Researcher: How does a nanobody grip a patch where oily and aromatic side chains sit beside charged ones, covering the first without leaving the second stranded away from water? The target is poly(3-hydroxybutyrate) depolymerase from Rhodocyclales, possibly just one domain of it.

Target sequence: MSDIVITRKHTLGLRKARAAAERVAADLQARFDLVYTWSDSNSLVFDRPGVAGQLALARHEVALTVRLGLFYRPFRAALEDEIHAYFDREFAG

Starting nanobody: QVQLVESGGGSVQAGGSLRLSCAASGSTSGIATRGWFRQAPGKEREGVAALLVVNGTPYYANSVKGRFTVSLDNAKNTVYLQMNSLKPEDTALYYCAAIVGSLNPSGKGKLKTYWGQGTQVTVSA

This is the structural model for those sequences.
Amino acid sequence: MSDIVITRKHTLGLRKARAAAERVAADLQARFDLVYTWSDSNSLVFDRPGVAGQLALARHEVALTVRLGLFYRPFRAALEDEIHAYFDREFAG
Amino acid sequence: QVQLVESGGGSVQAGGSLRLSCAASGSTSGIATRGWFRQAPGKEREGVAALLVVNGTPYYANSVKGRFTVSLDNAKNTVYLQMNSLKPEDTALYYCAAIVGSLNPSGKGKLKTYWGQGTQVTVSA
């Protein structure tokens, strides 16, 4: 069961969407210690103790799911809000 | 910089009790969450119990609710895990953890997690 589920439509196309996703992922890594890897050309995976998640790209859509363990659940609402803000900024076009 | 040192692990028969301790040192004023993870052989590390420092609210994994209690002694900068009614499935390496930092509405918050080296708990049938 996922604690955070976010889906956005976008008009960037896949190349620009990958660049946007990497900027979001890099910032999450820098601020929250969330290590990411590309699992294929259109999917990012976040996997560390207490957090698991996936960001999936399609030509017109970005989807993120995150499952939070005990230590991070008190931060769920704030983290979700910040991710919405990242997505609003990076996937607006 | 936060250093975490666990102690209190050991071997016990099923039904027994142990108390784990985790002393924190260094720049500890910014710690938001303290608690415990565990890792059994061949399994992923899982959260066991956590305590939100600002108000003392505890959180527990379903598998330990009613048996384990997390608590904080601010004077000693030490978090405890009281483990009662231990079962063989509680056998694991137990890690103390602390989250330092905060999130804020401006989006400029930062969180960093610190880990201890772990203390072994073994529960025999």

Modeller: The structures and binding effects are all computed, and only experiments could confirm them. Numbering is sequential along each chain, not by an antibody scheme. Mutations are always in the binder, and each candidate is built on and compared with the best design so far.

Researcher: What happens with L103V, K110L and L111P, all in the binder's CDR3 loop?

Modeller: The modelled interface deteriorates sharply, leaving no reliable pose. Leu103 and Leu111 originally cover target Phe32 and Phe75, while Lys110 rests against target Arg31. Leu111 also makes a backbone-to-backbone hydrogen bond with that arginine. Proline lacks an amide hydrogen and valine shortens the reach, so either could contribute.

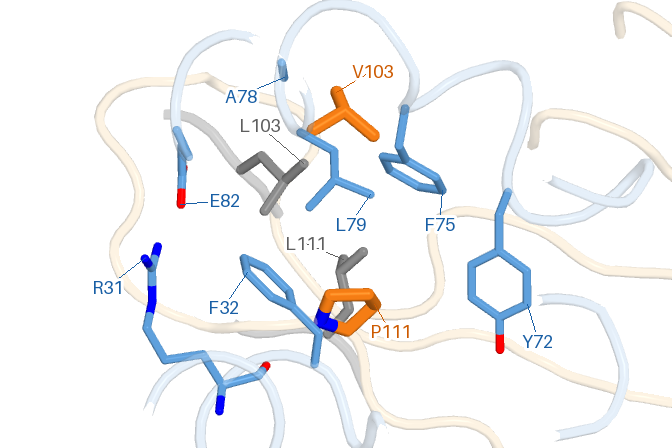
L103V and L111P laid onto the earlier pose near target Arg31, Phe32 and Phe75, with old side chains gray, new ones orange and target residues blue. These views use one predicted model apiece and draw its polar contacts as dashes; the text goes by what most predictions agree on, which may be fewer bonds.

Researcher: And R34K in CDR1?

Modeller: The calculation shows no real preference. Both side chains are positive and only graze target Phe71. The starting design stays.

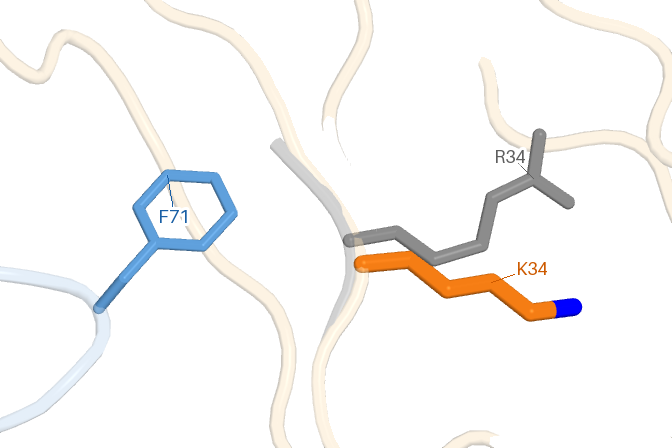
R34K beside target Phe71.

Researcher: What about L52V in CDR2, with G107P and G109N in CDR3?

Modeller: The modelled interface rates about the same, so these are dropped. Val52 sits closer against target Pro74, and positions 107 and 109 keep their backbone hydrogen bonds to target Arg31. Binder Leu103 trades target Phe32 and Ala78 for Pro74, so gains and losses may cancel.

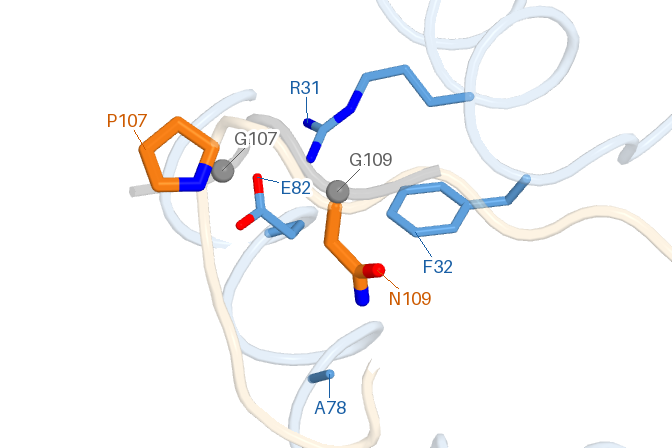
G109N and G107P near target Arg31, Phe32, Ala78 and Glu82.

Researcher: How do G35L, Y59K and L111Y fare?

Modeller: This candidate is far less likely to bind, by the model, and finds no dependable pose. Binder Gly35 lies near target Phe71, where leucine may not fit. Lysine removes the CDR2 ring lying on target Leu70 and Pro74, and tyrosine could crowd Leu111's place. Their effects can't be separated.

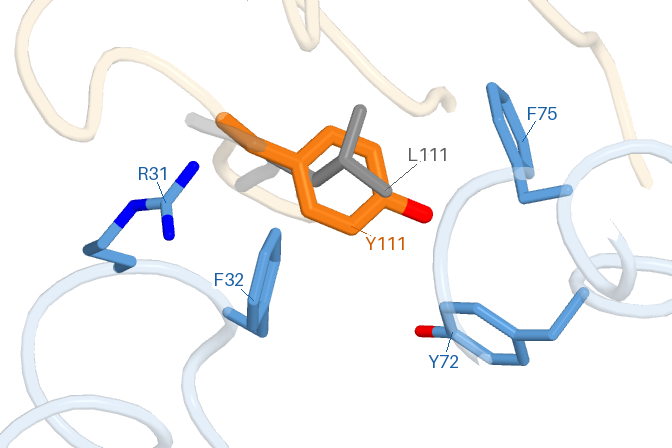
L111Y laid onto the earlier pose by target Arg31, Phe32, Tyr72 and Phe75.

Researcher: And G35K, A50N and N104I?

Modeller: They are strongly disfavored by the calculation, with no settled pose. Binder Ala50 normally touches target Leu70 and Phe71, while Asn104 only skims target Glu82. Putting lysine and asparagine beside the nonpolar Phe71 plausibly costs both space and hydration.

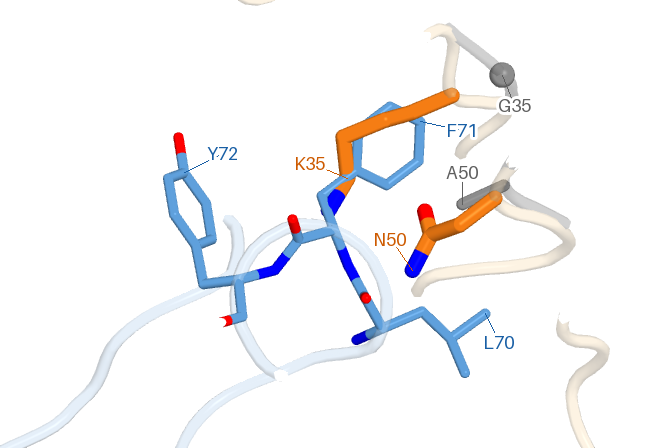
A50N and G35K laid onto the earlier pose near target Leu70, Phe71 and Tyr72.

Researcher: What do G30N, V54I and K108R do?

Modeller: The modelled interface is essentially unchanged, and they aren't kept. Binder positions 30 and 54 have no lasting target contact before or after, and either positive residue at 108 just brushes target Arg31.

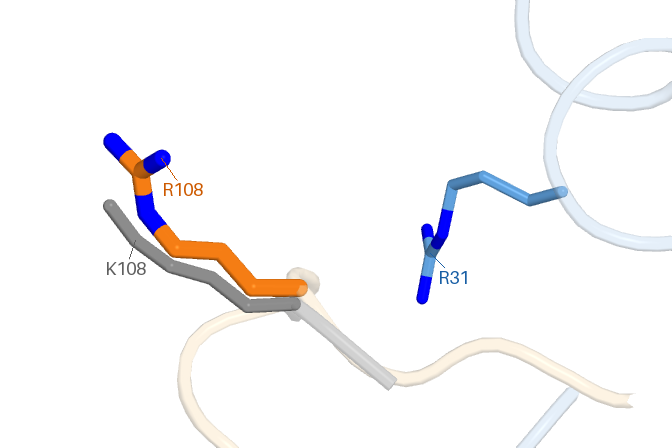
K108R beside target Arg31.

Researcher: What about T113M in CDR3?

Modeller: The modelled interface improves, and this becomes the best design so far. Threonine's hydrogen bond to target Tyr72 gives way to methionine lying against both that ring and target Phe71. A flexible nonpolar chain apparently suits these aromatics better, even though binder Glu44 now sits near the like-charged target Asp47.

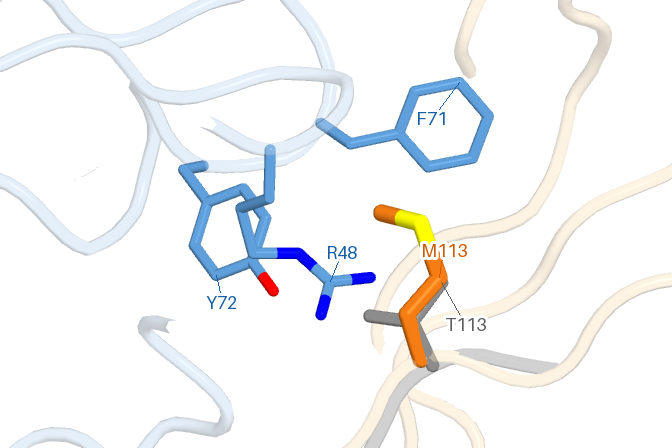
T113M with target Arg48, Phe71 and Tyr72.

Researcher: And A98R, in the same loop?

Modeller: It is less likely to bind, by the model, and is dropped. Arginine, like alanine, hardly reaches target Phe71. Elsewhere, binder Lys112 gains a salt bridge to target Asp33 and binder Thr33 a hydrogen bond to Phe71's backbone, while binder Tyr59 leaves target Leu70. These contacts don't clearly explain the decline.

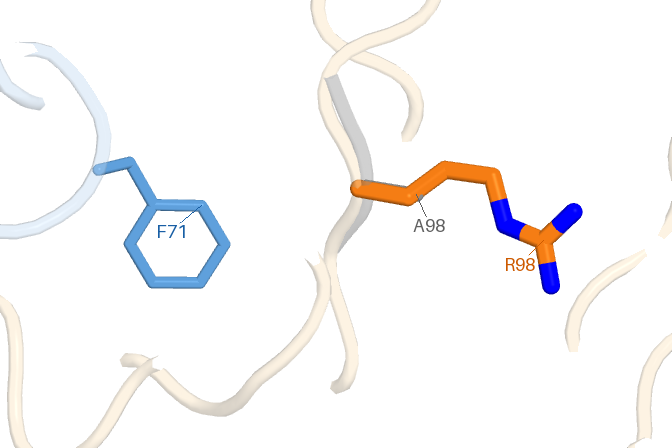
A98R near target Phe71.

Researcher: How about Y59Q, I99L and G109I?

Modeller: The calculation favors them, and all three carry forward. Gln59 replaces packing on target Leu70 and Pro74 with a hydrogen bond to target Arg73. Leu99 keeps isoleucine's contacts with target Phe71, Tyr72 and Phe75. Ile109 retains the backbone bond to target Arg31 and adds a side chain against target Phe32, which binder Leu103 releases. No single mutation can take the credit.

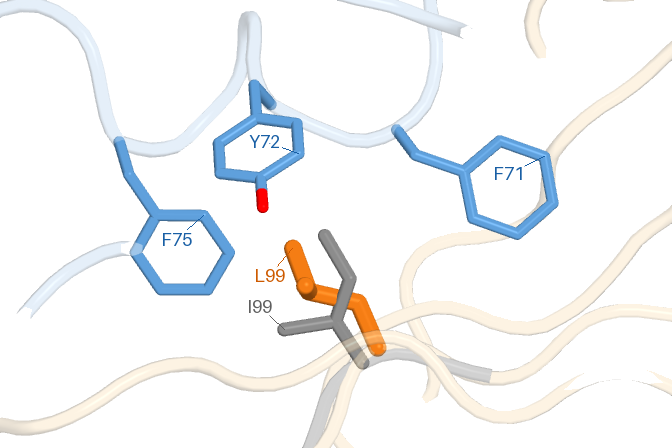
I99L against target Phe71, Tyr72 and Phe75.

Researcher: What comes of A32G, L99K and K110R?

Modeller: The modelled interface deteriorates badly, and no credible pose remains. Glycine removes binder Ala32's contact with target Phe75, and arginine keeps a positive charge at 110, beside target Arg31. My main suspect is Lys99, which would bury a charge among the target's aromatic rings.

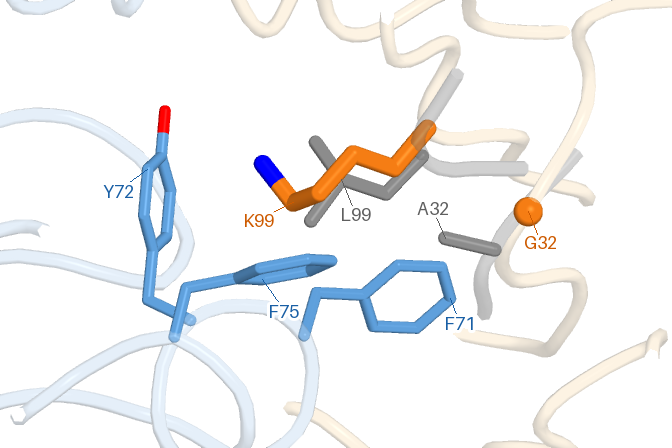
L99K and A32G by target Phe71, Tyr72 and Phe75.

Researcher: And T33V, K108G and K110S?

Modeller: This candidate is more likely to bind, by the model, and becomes the best design so far. In CDR1, Val33 gives up threonine's hydrogen bond to target Phe71 but touches both that ring and target Phe75. Removing two lysines may ease repulsion from target Arg31, which Ser110 still contacts. Binder Asn104 now meets that arginine, and binder Ile109's backbone bond switches from it to target Glu82.

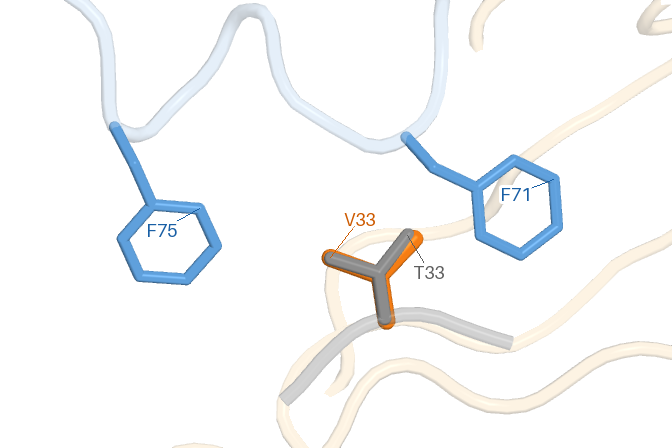
T33V beside target Phe71 and Phe75.

Researcher: What about L52V, L99I and L111R?

Modeller: The calculation heavily disfavors them. Val52 and Ile99 keep their predecessors' partners. Arg111 gains a salt bridge to target Glu82 and other hydrogen bonds, but loses the backbone pairing with target Arg31 and the packing on target Phe32 and Tyr72. The new polar contacts seem a poor substitute.

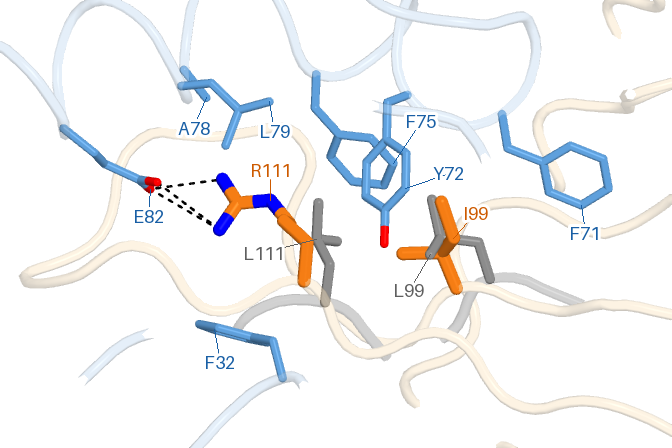
L111R and L99I among target Phe32, Phe71, Tyr72, Phe75 and Glu82.

Researcher: And S106N, S110R and L111V?

Modeller: The modelled interface deteriorates. Asn106 has no steady partner, and Arg110 exchanges contact with target Arg31 for a hydrogen bond to target Ala30's backbone. Val111 keeps the backbone pairing but no longer reaches target Tyr72, and binder Ile109 loses its bond to target Glu82. Valine may be too short, though it isn't tested alone.

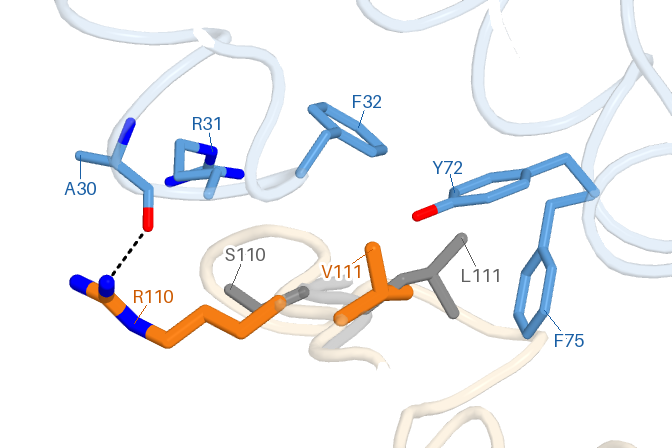
L111V and S110R near target Ala30, Arg31, Phe32, Tyr72 and Phe75.

Researcher: How do L52F, S110P and L111P compare?

Modeller: They make the nanobody much less likely to bind, by the model. Phe52 stays on target Pro74, and Pro110 touches target Arg31 and Phe32. Pro111 loses target Tyr72 and the backbone bond to Arg31, consistent with its missing amide hydrogen. Consecutive prolines may also distort the loop.

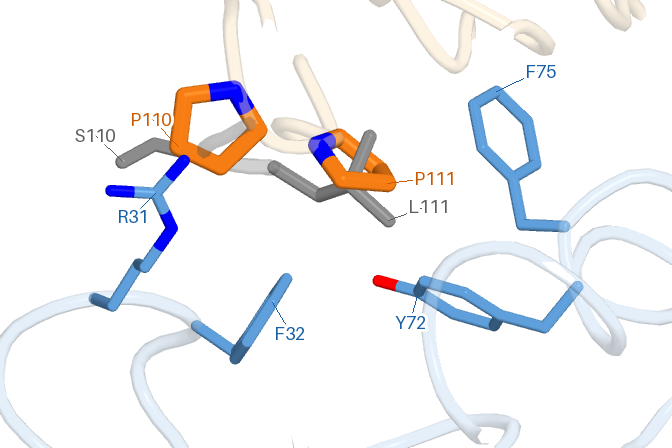
L111P and S110P by target Arg31, Phe32, Tyr72 and Phe75.

Researcher: What about L99I, N104Y and G108D?

Modeller: This candidate is disfavored by the calculation. Ile99 touches the same aromatics, and Tyr104 stays against target Arg31. Asp108 forms a salt bridge with that arginine but approaches the negative target Glu82, which loses its bond to binder Ile109. The contacts don't single out a cause.

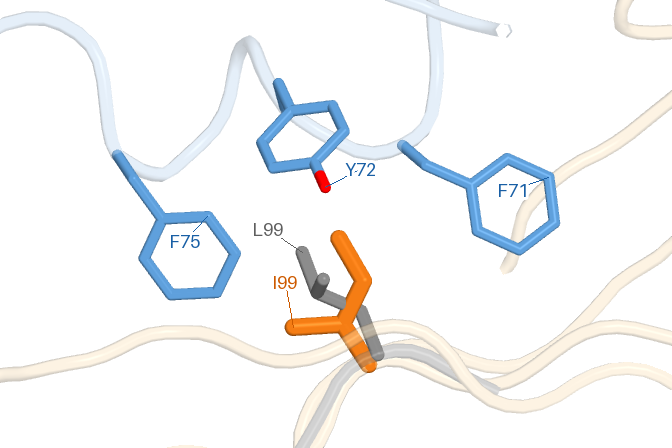
L99I with target Phe71, Tyr72 and Phe75.

Researcher: And G108E alone?

Modeller: The modelled interface holds roughly level, so glycine stays. Glutamate pairs with target Arg31 but also sits near target Glu82, and binder Ile109's backbone bond returns to Arg31. Attraction and repulsion probably offset each other.

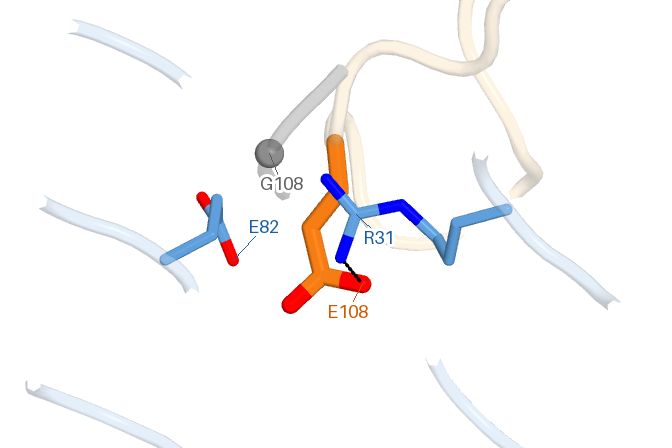
G108E near target Arg31 and Glu82.

Researcher: What does L111I do?

Modeller: It leaves the binder less likely to bind, by the model. Isoleucine keeps the backbone pairing with target Arg31 and touches target Phe32, Tyr72 and Phe75, yet binder Ile109 loses its bond to target Glu82. Branching closer to the backbone may shift the loop, which suggests that shape matters here as well as hydrophobicity.

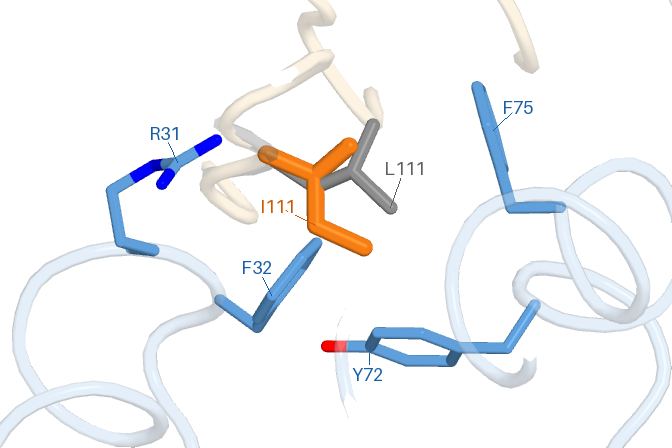
L111I against target Arg31, Phe32, Tyr72 and Phe75.

Researcher: And G107H, S110L and L111E?

Modeller: The modelled interface deteriorates severely. His107 finds no stable contact. Leu110 moves onto target Tyr72 and Phe75, while Glu111 loses the backbone pairing and only grazes target Arg31 and Phe32. The loop seems to rearrange to keep the acid off the aromatic surface.

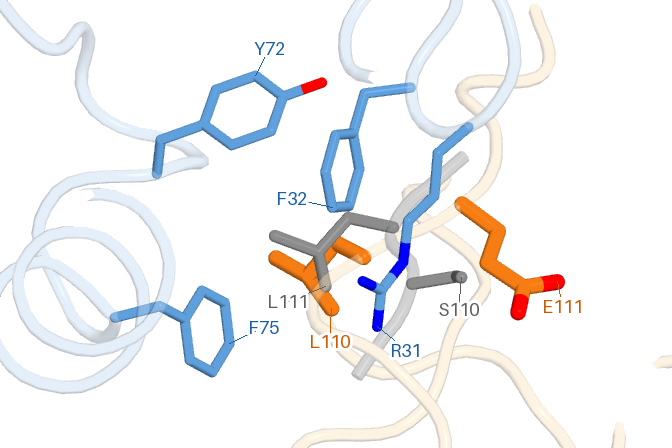
L111E and S110L near target Arg31, Phe32, Tyr72 and Phe75.

Researcher: Which design is best overall?

Modeller: The one combining T33V, Y59Q, I99L, K108G, G109I, K110S and T113M. It is far more likely to bind than the start, by the model, and its interface is predicted with confidence.

Final sequence: QVQLVESGGGSVQAGGSLRLSCAASGSTSGIAVRGWFRQAPGKEREGVAALLVVNGTPQYANSVKGRFTVSLDNAKNTVYLQMNSLKPEDTALYYCAALVGSLNPSGGISLKMYWGQGTQVTVSA

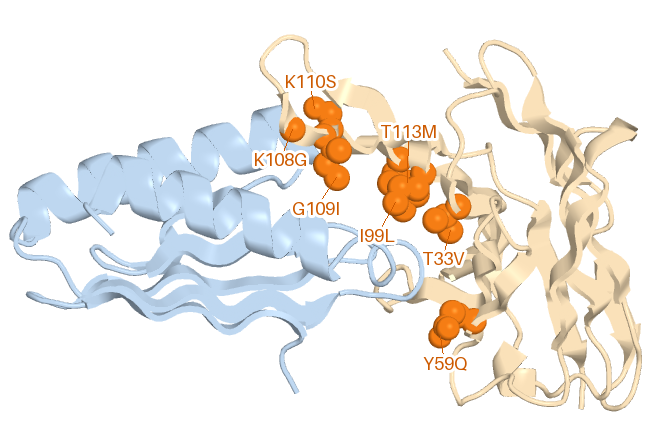
The final complex, with the target pale blue, the binder pale orange and side chains that differ from the start as orange spheres.

Researcher: So what does this target want from a binder?

Modeller: The predictions favor nonpolar cover for target Phe32, Phe71, Tyr72 and Phe75, supplied by binder Val33, Leu99, Ile109, Leu111 and Met113. Methionine at 113 is the only gain shown in isolation. At 111 they favor leucine, with its backbone paired to target Arg31, since every candidate replacing it fares worse, even with isoleucine alone. Framework Phe37, Arg45 and Trp115 rest on target Pro49.

Small residues at binder positions 35 and 50 and uncharged ones at 108 and 110 also fit the predictions, though that evidence comes mostly from combined mutations. They argue against charges among the aromatic rings, proline at 111, and counting on a salt bridge to target Arg31 while target Glu82 lies so close.